Side-chain changes in a minibinder against a YtkA-like domain

A binder at this site had to hold on to a surface of strands and loops made largely of polar side chains and exposed backbone, with scattered hydrophobic patches and charges of both signs. Polar groups that give up water at an interface generally need new partners in return. The target was a bacterial YtkA-like domain-containing protein, and the binder was a 79-residue minibinder with two helices.

Target sequence: MKKLLVLFLLTVTLISCTTEDSETEITTNESTSGSTAATVNLTVINSSSATQSGYIVMMFNREVKENQPLPEILFQKTSNSDGKVSFDLEDYIAKNGNGPYYFEAFLQTSNGFSLESITHPTFLVTSGQIRTTSIIVK

Starting design: NLADRPLTEEQLRRFFRAIIRELRELIESIRHFLRVVRENPGISEEEIRRMLRTIRIMAENLIQNIERFFRALERYLNQ

Co-folded model of the target and the binder:
């Protein structure tokens, strides 16, 4: 058993100890997974929590590293006026599996894409489950 | 349907590495917050609140990912 994993889990558990039902809610979400399409919803925000439109959010099956060419872009979508993007992935994961899948936000430049995200949300995407979070940009 | 299968060991290792990266990012965000507060004694309550909201968003995502990792690990071990 990895001691570092246990230590980090204890720390995270203490942060969320005031939400007694969080484990139950996650179990409930899995119970409903068979009734809706697998979806990842991201809101692009800056460090001031303001929503950002016009960012290109890309999905990958490998980690993006700044000093390397981009991996294969699986999907890309531009954040709307509310800063939101949505990926309907049910058919994709049926063919390609649950991941993990990696998300990054970019701005288009004259020379290609500039990596703008400072957080790098990564998910297992399961059938019928909806994941919603924010991706934070510079 | 590949979505119905337990993760492979390699997928579990990749997801674990992603969780460790997200934890590192959370820690660095907390360190940055503390640095900004220390270096800017006149910082507004609103700026503090915005930085803490960012940290909260990262922590909530990390907690959910850890829970999903253990669920996926249990399925792998029970196959």
């Amino acid at each position: 058993m990895k001691k570092l994993l246990v230590l980090f889990l204890l720390t995270v558990t203490l942060i969320s100890c005031t939400t007694e039902d969080s484990e139950t809610e996650i179990t409930t979400n899995e119970s409903t997974s068979g009734s809706t399409a697998a979806t990842v919803n991201l809101t692009v925000i800056n460090s001031s929590s303001a929503t950002q439109s016009g960012y290109i959010v890309m999905m990958f099956n490998r980690e993006v590293k700044e000093n390397q060419p981009l991996p294969e872009i699986l999907f890309q979508k531009t954040s709307n006026s509310d800063g939101k993007v949505s990926f309907d992935l049910e058919d994709y994961i049926a063919k390609n599996g649950n991941g993990p899948y990696y998300f990054e936000a970019f701005l288009q430049t004259s020379n290609g894409f500039s990596l703008e995200s400072i957080t790098h949300p990564t998910f297992l995407v399961t059938s019928g489950q909806i994941r919603t979070t924010s991706i934070i940009v510079k | 349907n590949l979505a119905d299968r337990p993760l492979t060991e390699e997928q579990l290792r990749r997801f674990f590495r992603a969780i460790i990266r997200e934890l590192r990012e959370l820690i660095e965000s907390i360190r940055h917050f503390l640095r900004v507060v220390r270096e800017n004694p006149g910082i507004s309550e609103e700026e503090i609140r915005r930085m803490l909201r960012t940290i909260r968003i990262m922590a909530e995502n990390l907690i959910q990912n850890i829970e999903r990792f253990f669920r996926a690990l249990e399925r792998y071990l029970n196959q």

All structures and binding outcomes here came from prediction, and none was measured. In the starting model, the binder's N-terminal loop lay against target residues I93 to N96, helix 1 ran past the target's P100 and its H120 to L124 loop, and helix 2 reached target residues S48, T119 and R131. Each variant was built on the incumbent, the best design up to that point, and compared with it.

Variant 1. Q11→L replaced a helix 1 glutamine that hydrogen-bonded to the backbone of target G99 and rested against target P100. Predicted binding was far weaker, and the starting design remained the incumbent. The variant could not be placed reliably on the target. Leucine is similar in size but has no amide, so the lost hydrogen bond was a likely cause.

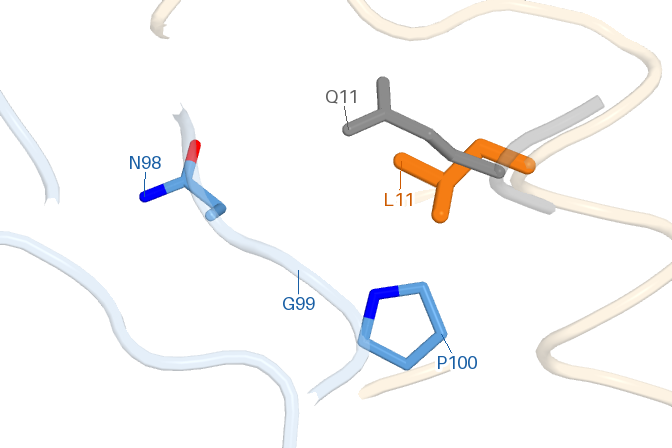
Q11→L beside target N98, G99 and P100, with the old side chain in gray, the new one in orange and target residues in blue. Here and below, any dashes link polar atoms that lie close in one sampled model; the description keeps to bonds found in a majority of the models.

Variant 2. V36→I/M58→R altered both helices. V36 in helix 1 had no consistent contact with the target, while M58 in helix 2 lay against target T119. The pair came out far behind in the prediction and was dropped. No dependable model of the complex emerged. A charge in place of a packed methionine seemed the likelier culprit, but neither change was tested alone.

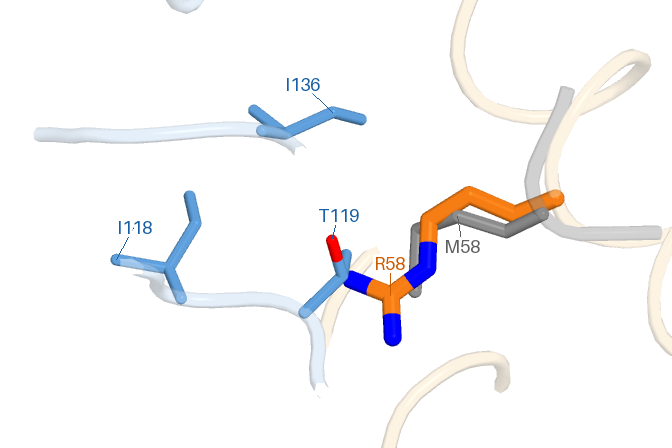
M58→R with target I118, T119 and I136.

Variant 3. L2→Q/R14→G changed the N-terminal loop and helix 1. L2 shared a backbone hydrogen bond with target A94 and touched target K95 and N96, and R14 leaned on target P100. The modelled interface improved, and this variant became the incumbent. Q2 kept the leucine's contacts, while G14 only grazed target Y102. The binder shifted, adding hydrogen bonds from its A3 backbone to target N98 and from its H32 to the backbone of target S47. Binder F15 and R21 lost their packing against target F123 and E63, respectively. Removing a long side chain may have let the helix settle differently, though this comparison could not separate the two changes.

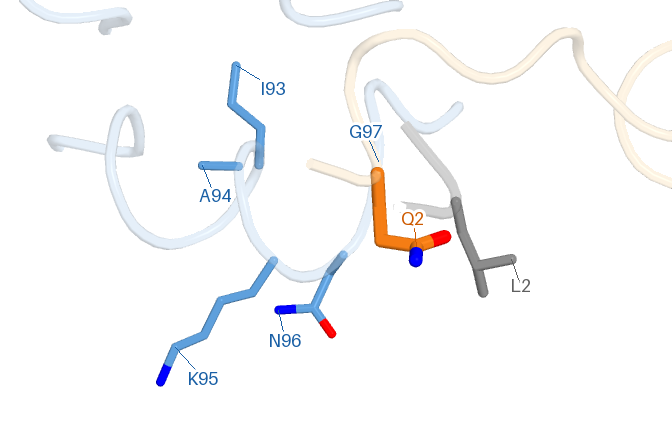
L2→Q alongside target residues I93 to G97.

Variant 4. R21→E reversed a charge in helix 1. The arginine formed a salt bridge with target E63, lay against target H120, and hydrogen-bonded to that residue's backbone and to target T122. The variant was far inferior by the score and was not kept. Its position on the target was uncertain. Glutamate cannot donate arginine's hydrogen bonds, and it was probably repelled by the target's E63 as well.

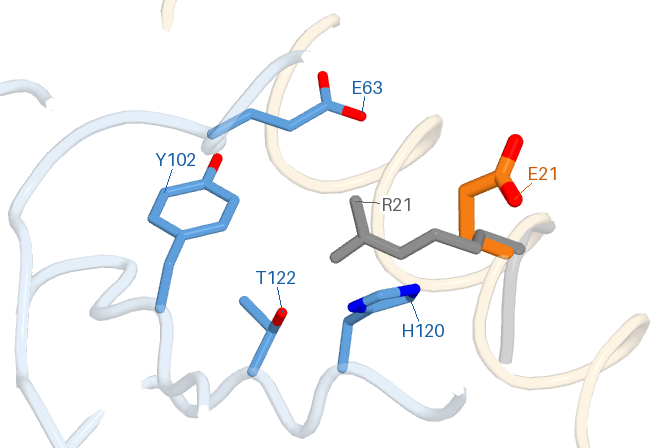
R21→E among target E63, Y102, H120 and T122.

Variant 5. G14→E put an acidic side chain where glycine had only brushed target Y102. The modelled interface deteriorated sharply, so G14 stayed. No trustworthy arrangement of the two chains was found. With both arginine and glutamate present in designs that trailed the incumbent, room at this position may have been limited, and the nearby target E63 could have further disfavored an acid.

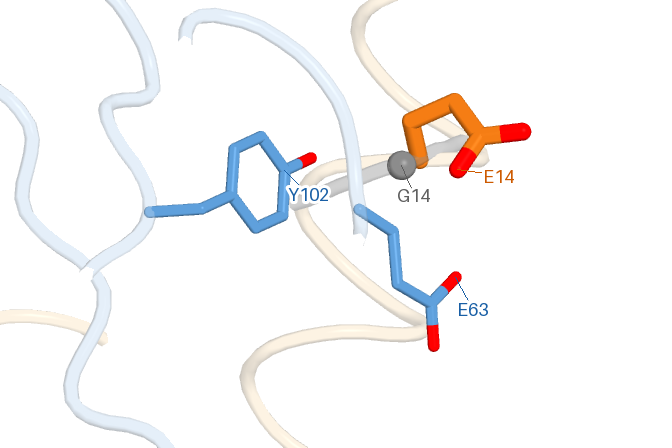
G14→E near target E63 and Y102.

Variant 6. E22→L exchanged a helix 1 glutamate, hydrogen-bonded to the backbone of target T122, for a hydrophobic residue. Predicted binding was much weaker, and the change was discarded. The model gave no reliable contacts for the leucine. As at binder position 11, a group in the target's backbone was probably left without its polar partner.

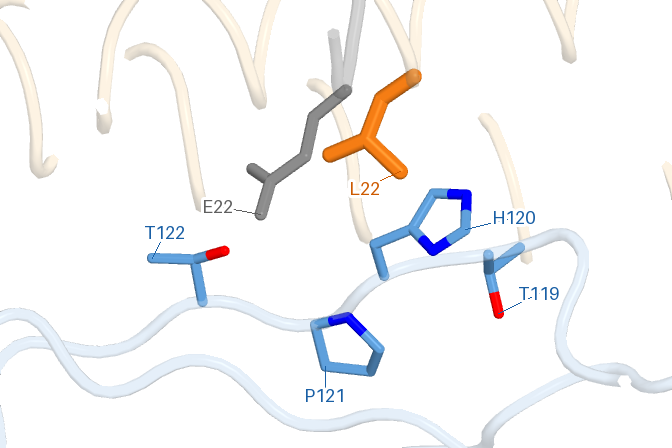
E22→L next to target T119, H120, P121 and T122.

Variant 7. Q2→L restored the original loop residue, where glutamine had bonded backbone to backbone with target A94 and touched target K95 and N96. This variant came out ahead in the prediction and took over as incumbent. L2 made the same contacts, binder F15 regained target F123, and binder R68 stopped leaning on target R131. The unchanged loop contacts did not explain the gain. The design now differed from the start only by R14→G, which identified glycine as the useful part of variant 3.

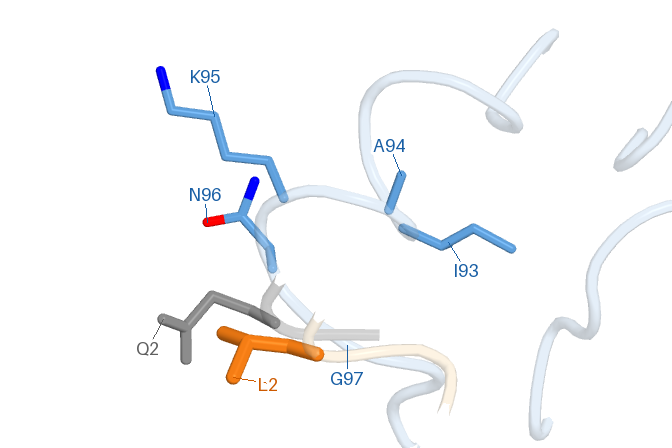
Q2→L alongside target residues I93 to G97.

Variant 8. R68→D reversed a charge in helix 2. The arginine hydrogen-bonded to target Q129 and, in the starting model, had sat close to the positively charged target R131. The variant was superior by the score, and D68 was carried forward. The aspartate formed a salt bridge with target R131, while binder Q64 lost its hydrogen bond to that residue. Relief of repulsion between the two arginines was a plausible reason, whether or not the bridge itself added much.

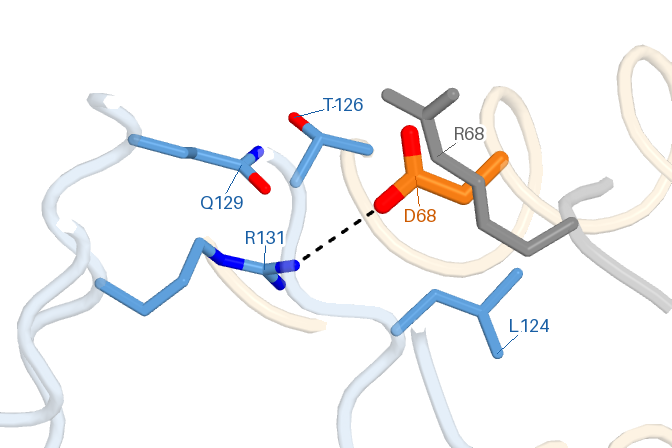
R68→D with target L124, T126, Q129 and R131.

Variant 9. I20→Q made a hydrophobic helix 1 position polar. The isoleucine had no lasting contact with the target. Predicted binding was essentially unchanged, and the incumbent stood. Q20 also stayed clear of the target, although binder N61 picked up a contact with target F123. Position 20 apparently lay outside the binding face.

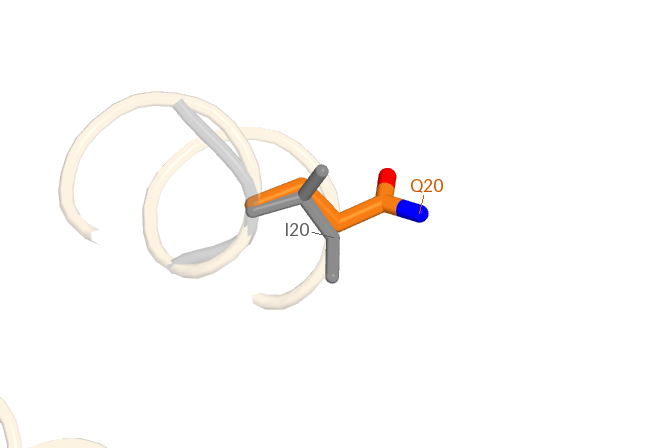
I20→Q, with no target residue close enough to be drawn.

Variant 10. E60→Y/Q64→Y placed two tyrosines on helix 2. E60 had no regular partner on the target, and Q64 rested against target R131. The variant came out about level in the prediction and was not adopted. Y60 remained unengaged. Y64 kept the contact with target R131 and also met target N29, hydrogen-bonding to its backbone. That residue lies in a polar, possibly flexible stretch, which might explain why the added contacts brought no clear benefit.

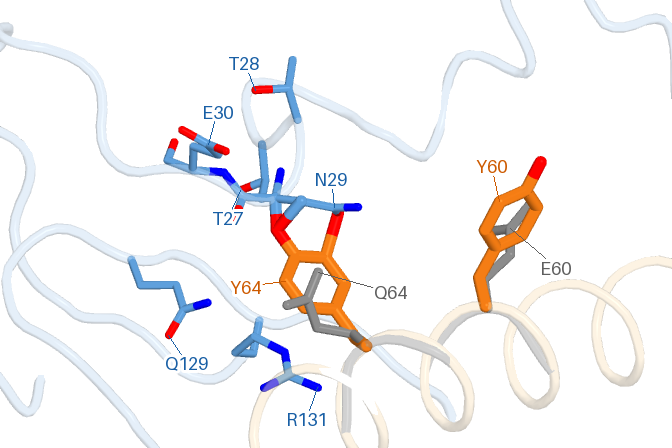
E60→Y and Q64→Y with target T27 to E30, Q129 and R131.

Variant 11. I66→F enlarged a hydrophobic residue of helix 2 that made no persistent contact with the target. The modelled interface was about as good as before, and I66 was retained. The phenylalanine found no stable partner on the target either, suggesting that the larger ring was accommodated without affecting the site.

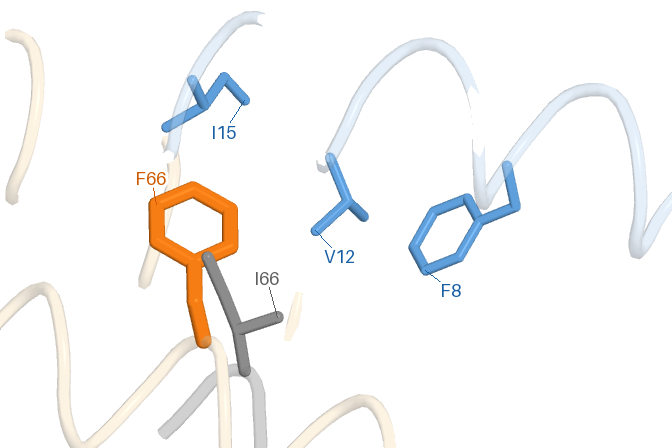
I66→F with target F8, V12 and I15.

Variant 12. R56→W put a large aromatic ring in place of a helix 2 arginine that just reached target E23. The two designs were comparable by the score, so the incumbent was kept. W56 lay against target I15, in the hydrophobic N-terminal segment. This contact fell outside the main site and may have been incidental.

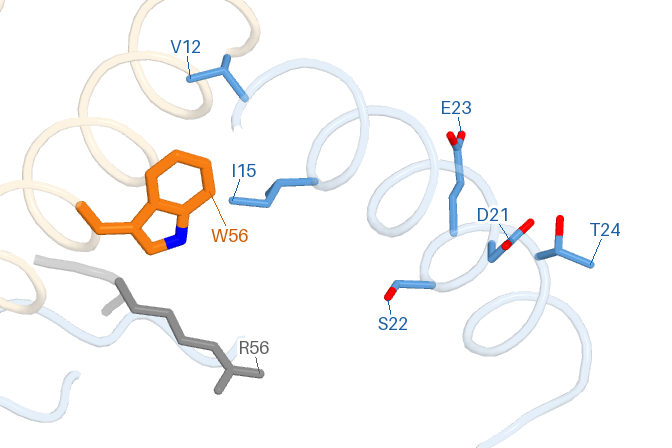
R56→W with target V12, I15 and D21 to T24.

Variant 13. E25→D/F69→H shortened an acid in helix 1 and made a helix 2 ring more polar. E25 touched target T119 and hydrogen-bonded to the backbone of target H120, whereas F69 had no consistent target contact. Predicted binding stayed about the same, and neither change was carried forward. D25 still touched target T119 but lacked the hydrogen bond, and H69 remained off the interface. The binder moved, bringing its R21 against target E63. The lost bond was perhaps dispensable, or else offset by the shift or the second change.

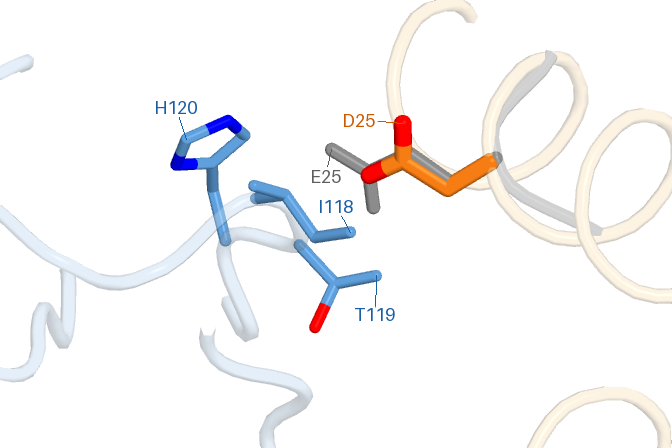
E25→D beside target I118, T119 and H120.

Variant 14. A18→K introduced a long, charged side chain where a helix 1 alanine sat against target T122. The variant fell far behind in the prediction and was set aside. K18 still touched that threonine, but the binder was displaced. Its Q11 lost packing with target P100, its F15 left target T122, and its R17 lost a salt bridge to target E63. New contacts from binder A3 to target I93 and from binder R50 to target S48 did not compensate. Lysine was probably too large for this close approach.

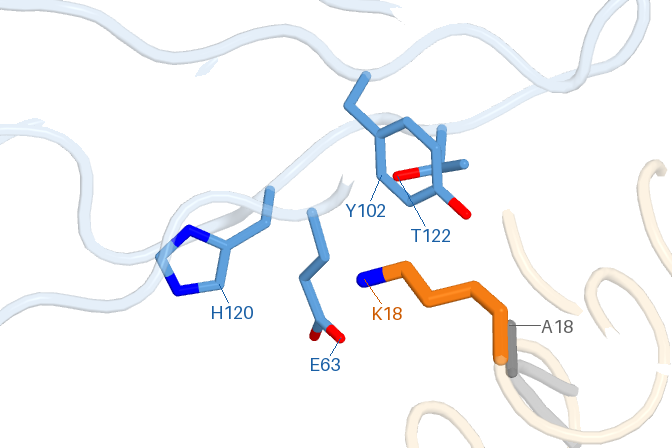
A18→K among target E63, Y102, H120 and T122.

Variant 15. F15→N/A72→K replaced two nonpolar residues. F15 in helix 1 nestled among target P100, T122, F123 and L124, and A72 in helix 2 made only glancing contact with target L124. The modelled interface deteriorated greatly, leaving the incumbent in place. N15 retained only target L124. K72 lay against the same leucine and hydrogen-bonded to its backbone and to target Q129, but brought a positive charge near target R131. As the binder shifted, it gained some contacts elsewhere, while its L7 lost target L124 and its Q11 lost target G99 and P100. The missing ring, the charge repulsion or both could have been responsible.

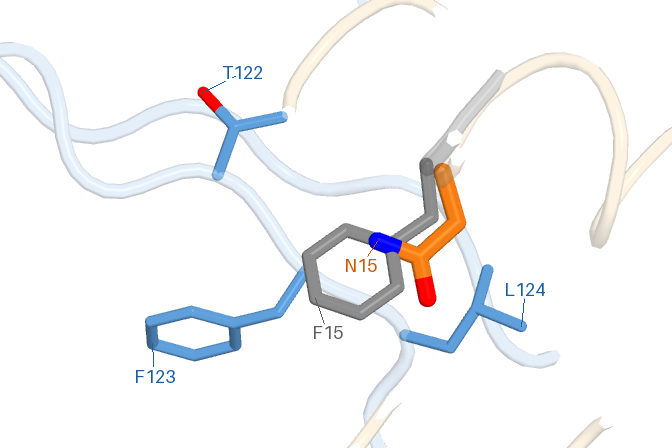
F15→N next to target T122, F123 and L124.

Variant 16. D68→Y substituted a neutral aromatic residue for the helix 2 aspartate that formed a salt bridge with target R131. The variant was roughly equal by the score, and D68 stayed. With the binder repositioned, Y68 hydrogen-bonded to target Q129 and lay against both it and target R131. Binder Q64 traded its packing with that arginine for a hydrogen bond. Since a neutral residue served about as well as an acid, the gain in variant 8 probably came mainly from removing the positive charge.

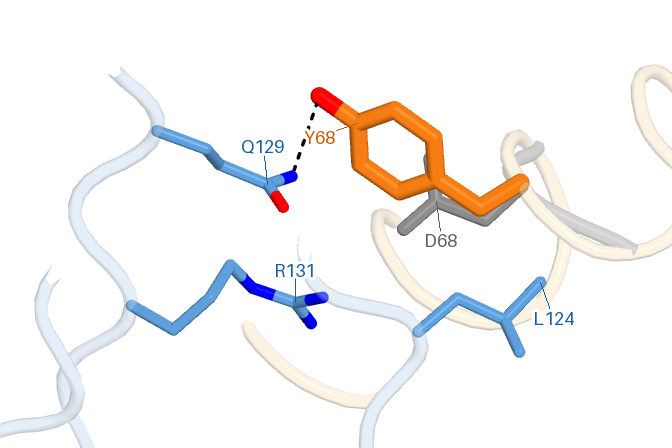
D68→Y with target L124, Q129 and R131.

The best design overall was variant 8, which differed from the start by R14→G/R68→D. It was far superior to the starting design by the score, and its interface was predicted with confidence.

Final design: NLADRPLTEEQLRGFFRAIIRELRELIESIRHFLRVVRENPGISEEEIRRMLRTIRIMAENLIQNIEDFFRALERYLNQ

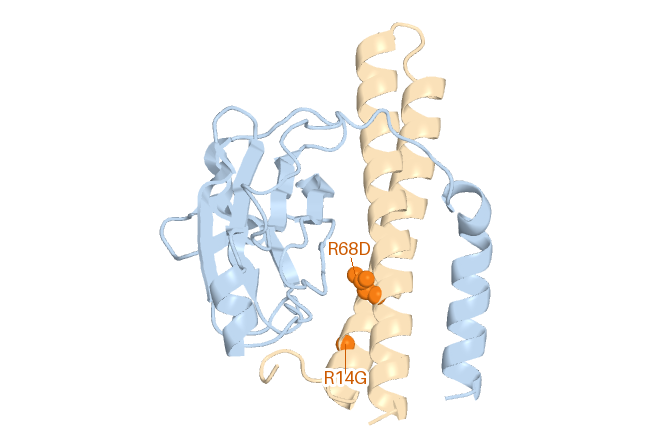
The whole final complex, with the target in pale blue, the binder in pale orange and the side chains that differ from the start as orange spheres.

For this target, the predictions favored a helix 1 that supplied specific polar partners: Q11 for the backbone of target G99, E22 for the backbone of target T122, and R21 for target E63 and H120. Between them, they favored very small residues at binder positions 14 and 18. The aromatic binder residue F15 covered the patch around target P100, F123 and L124 and appeared worth keeping, although it was never changed alone. On helix 2, N61, Q64, N65 and D68 surrounded target R131, and position 68 did about equally well with aspartate or tyrosine. In the binder's loop, leucine was preferred to glutamine at position 2.

The predictions argued against leucine at binder positions 11 and 22, an acid at 21, long side chains at 14 and 18, and positive charge near target R131. Arginine at binder position 58 was also suspect, on the evidence of a paired change. Aromatic residues added at binder positions 56, 60, 64 and 66 were tolerated but brought no clear gain in predicted binding.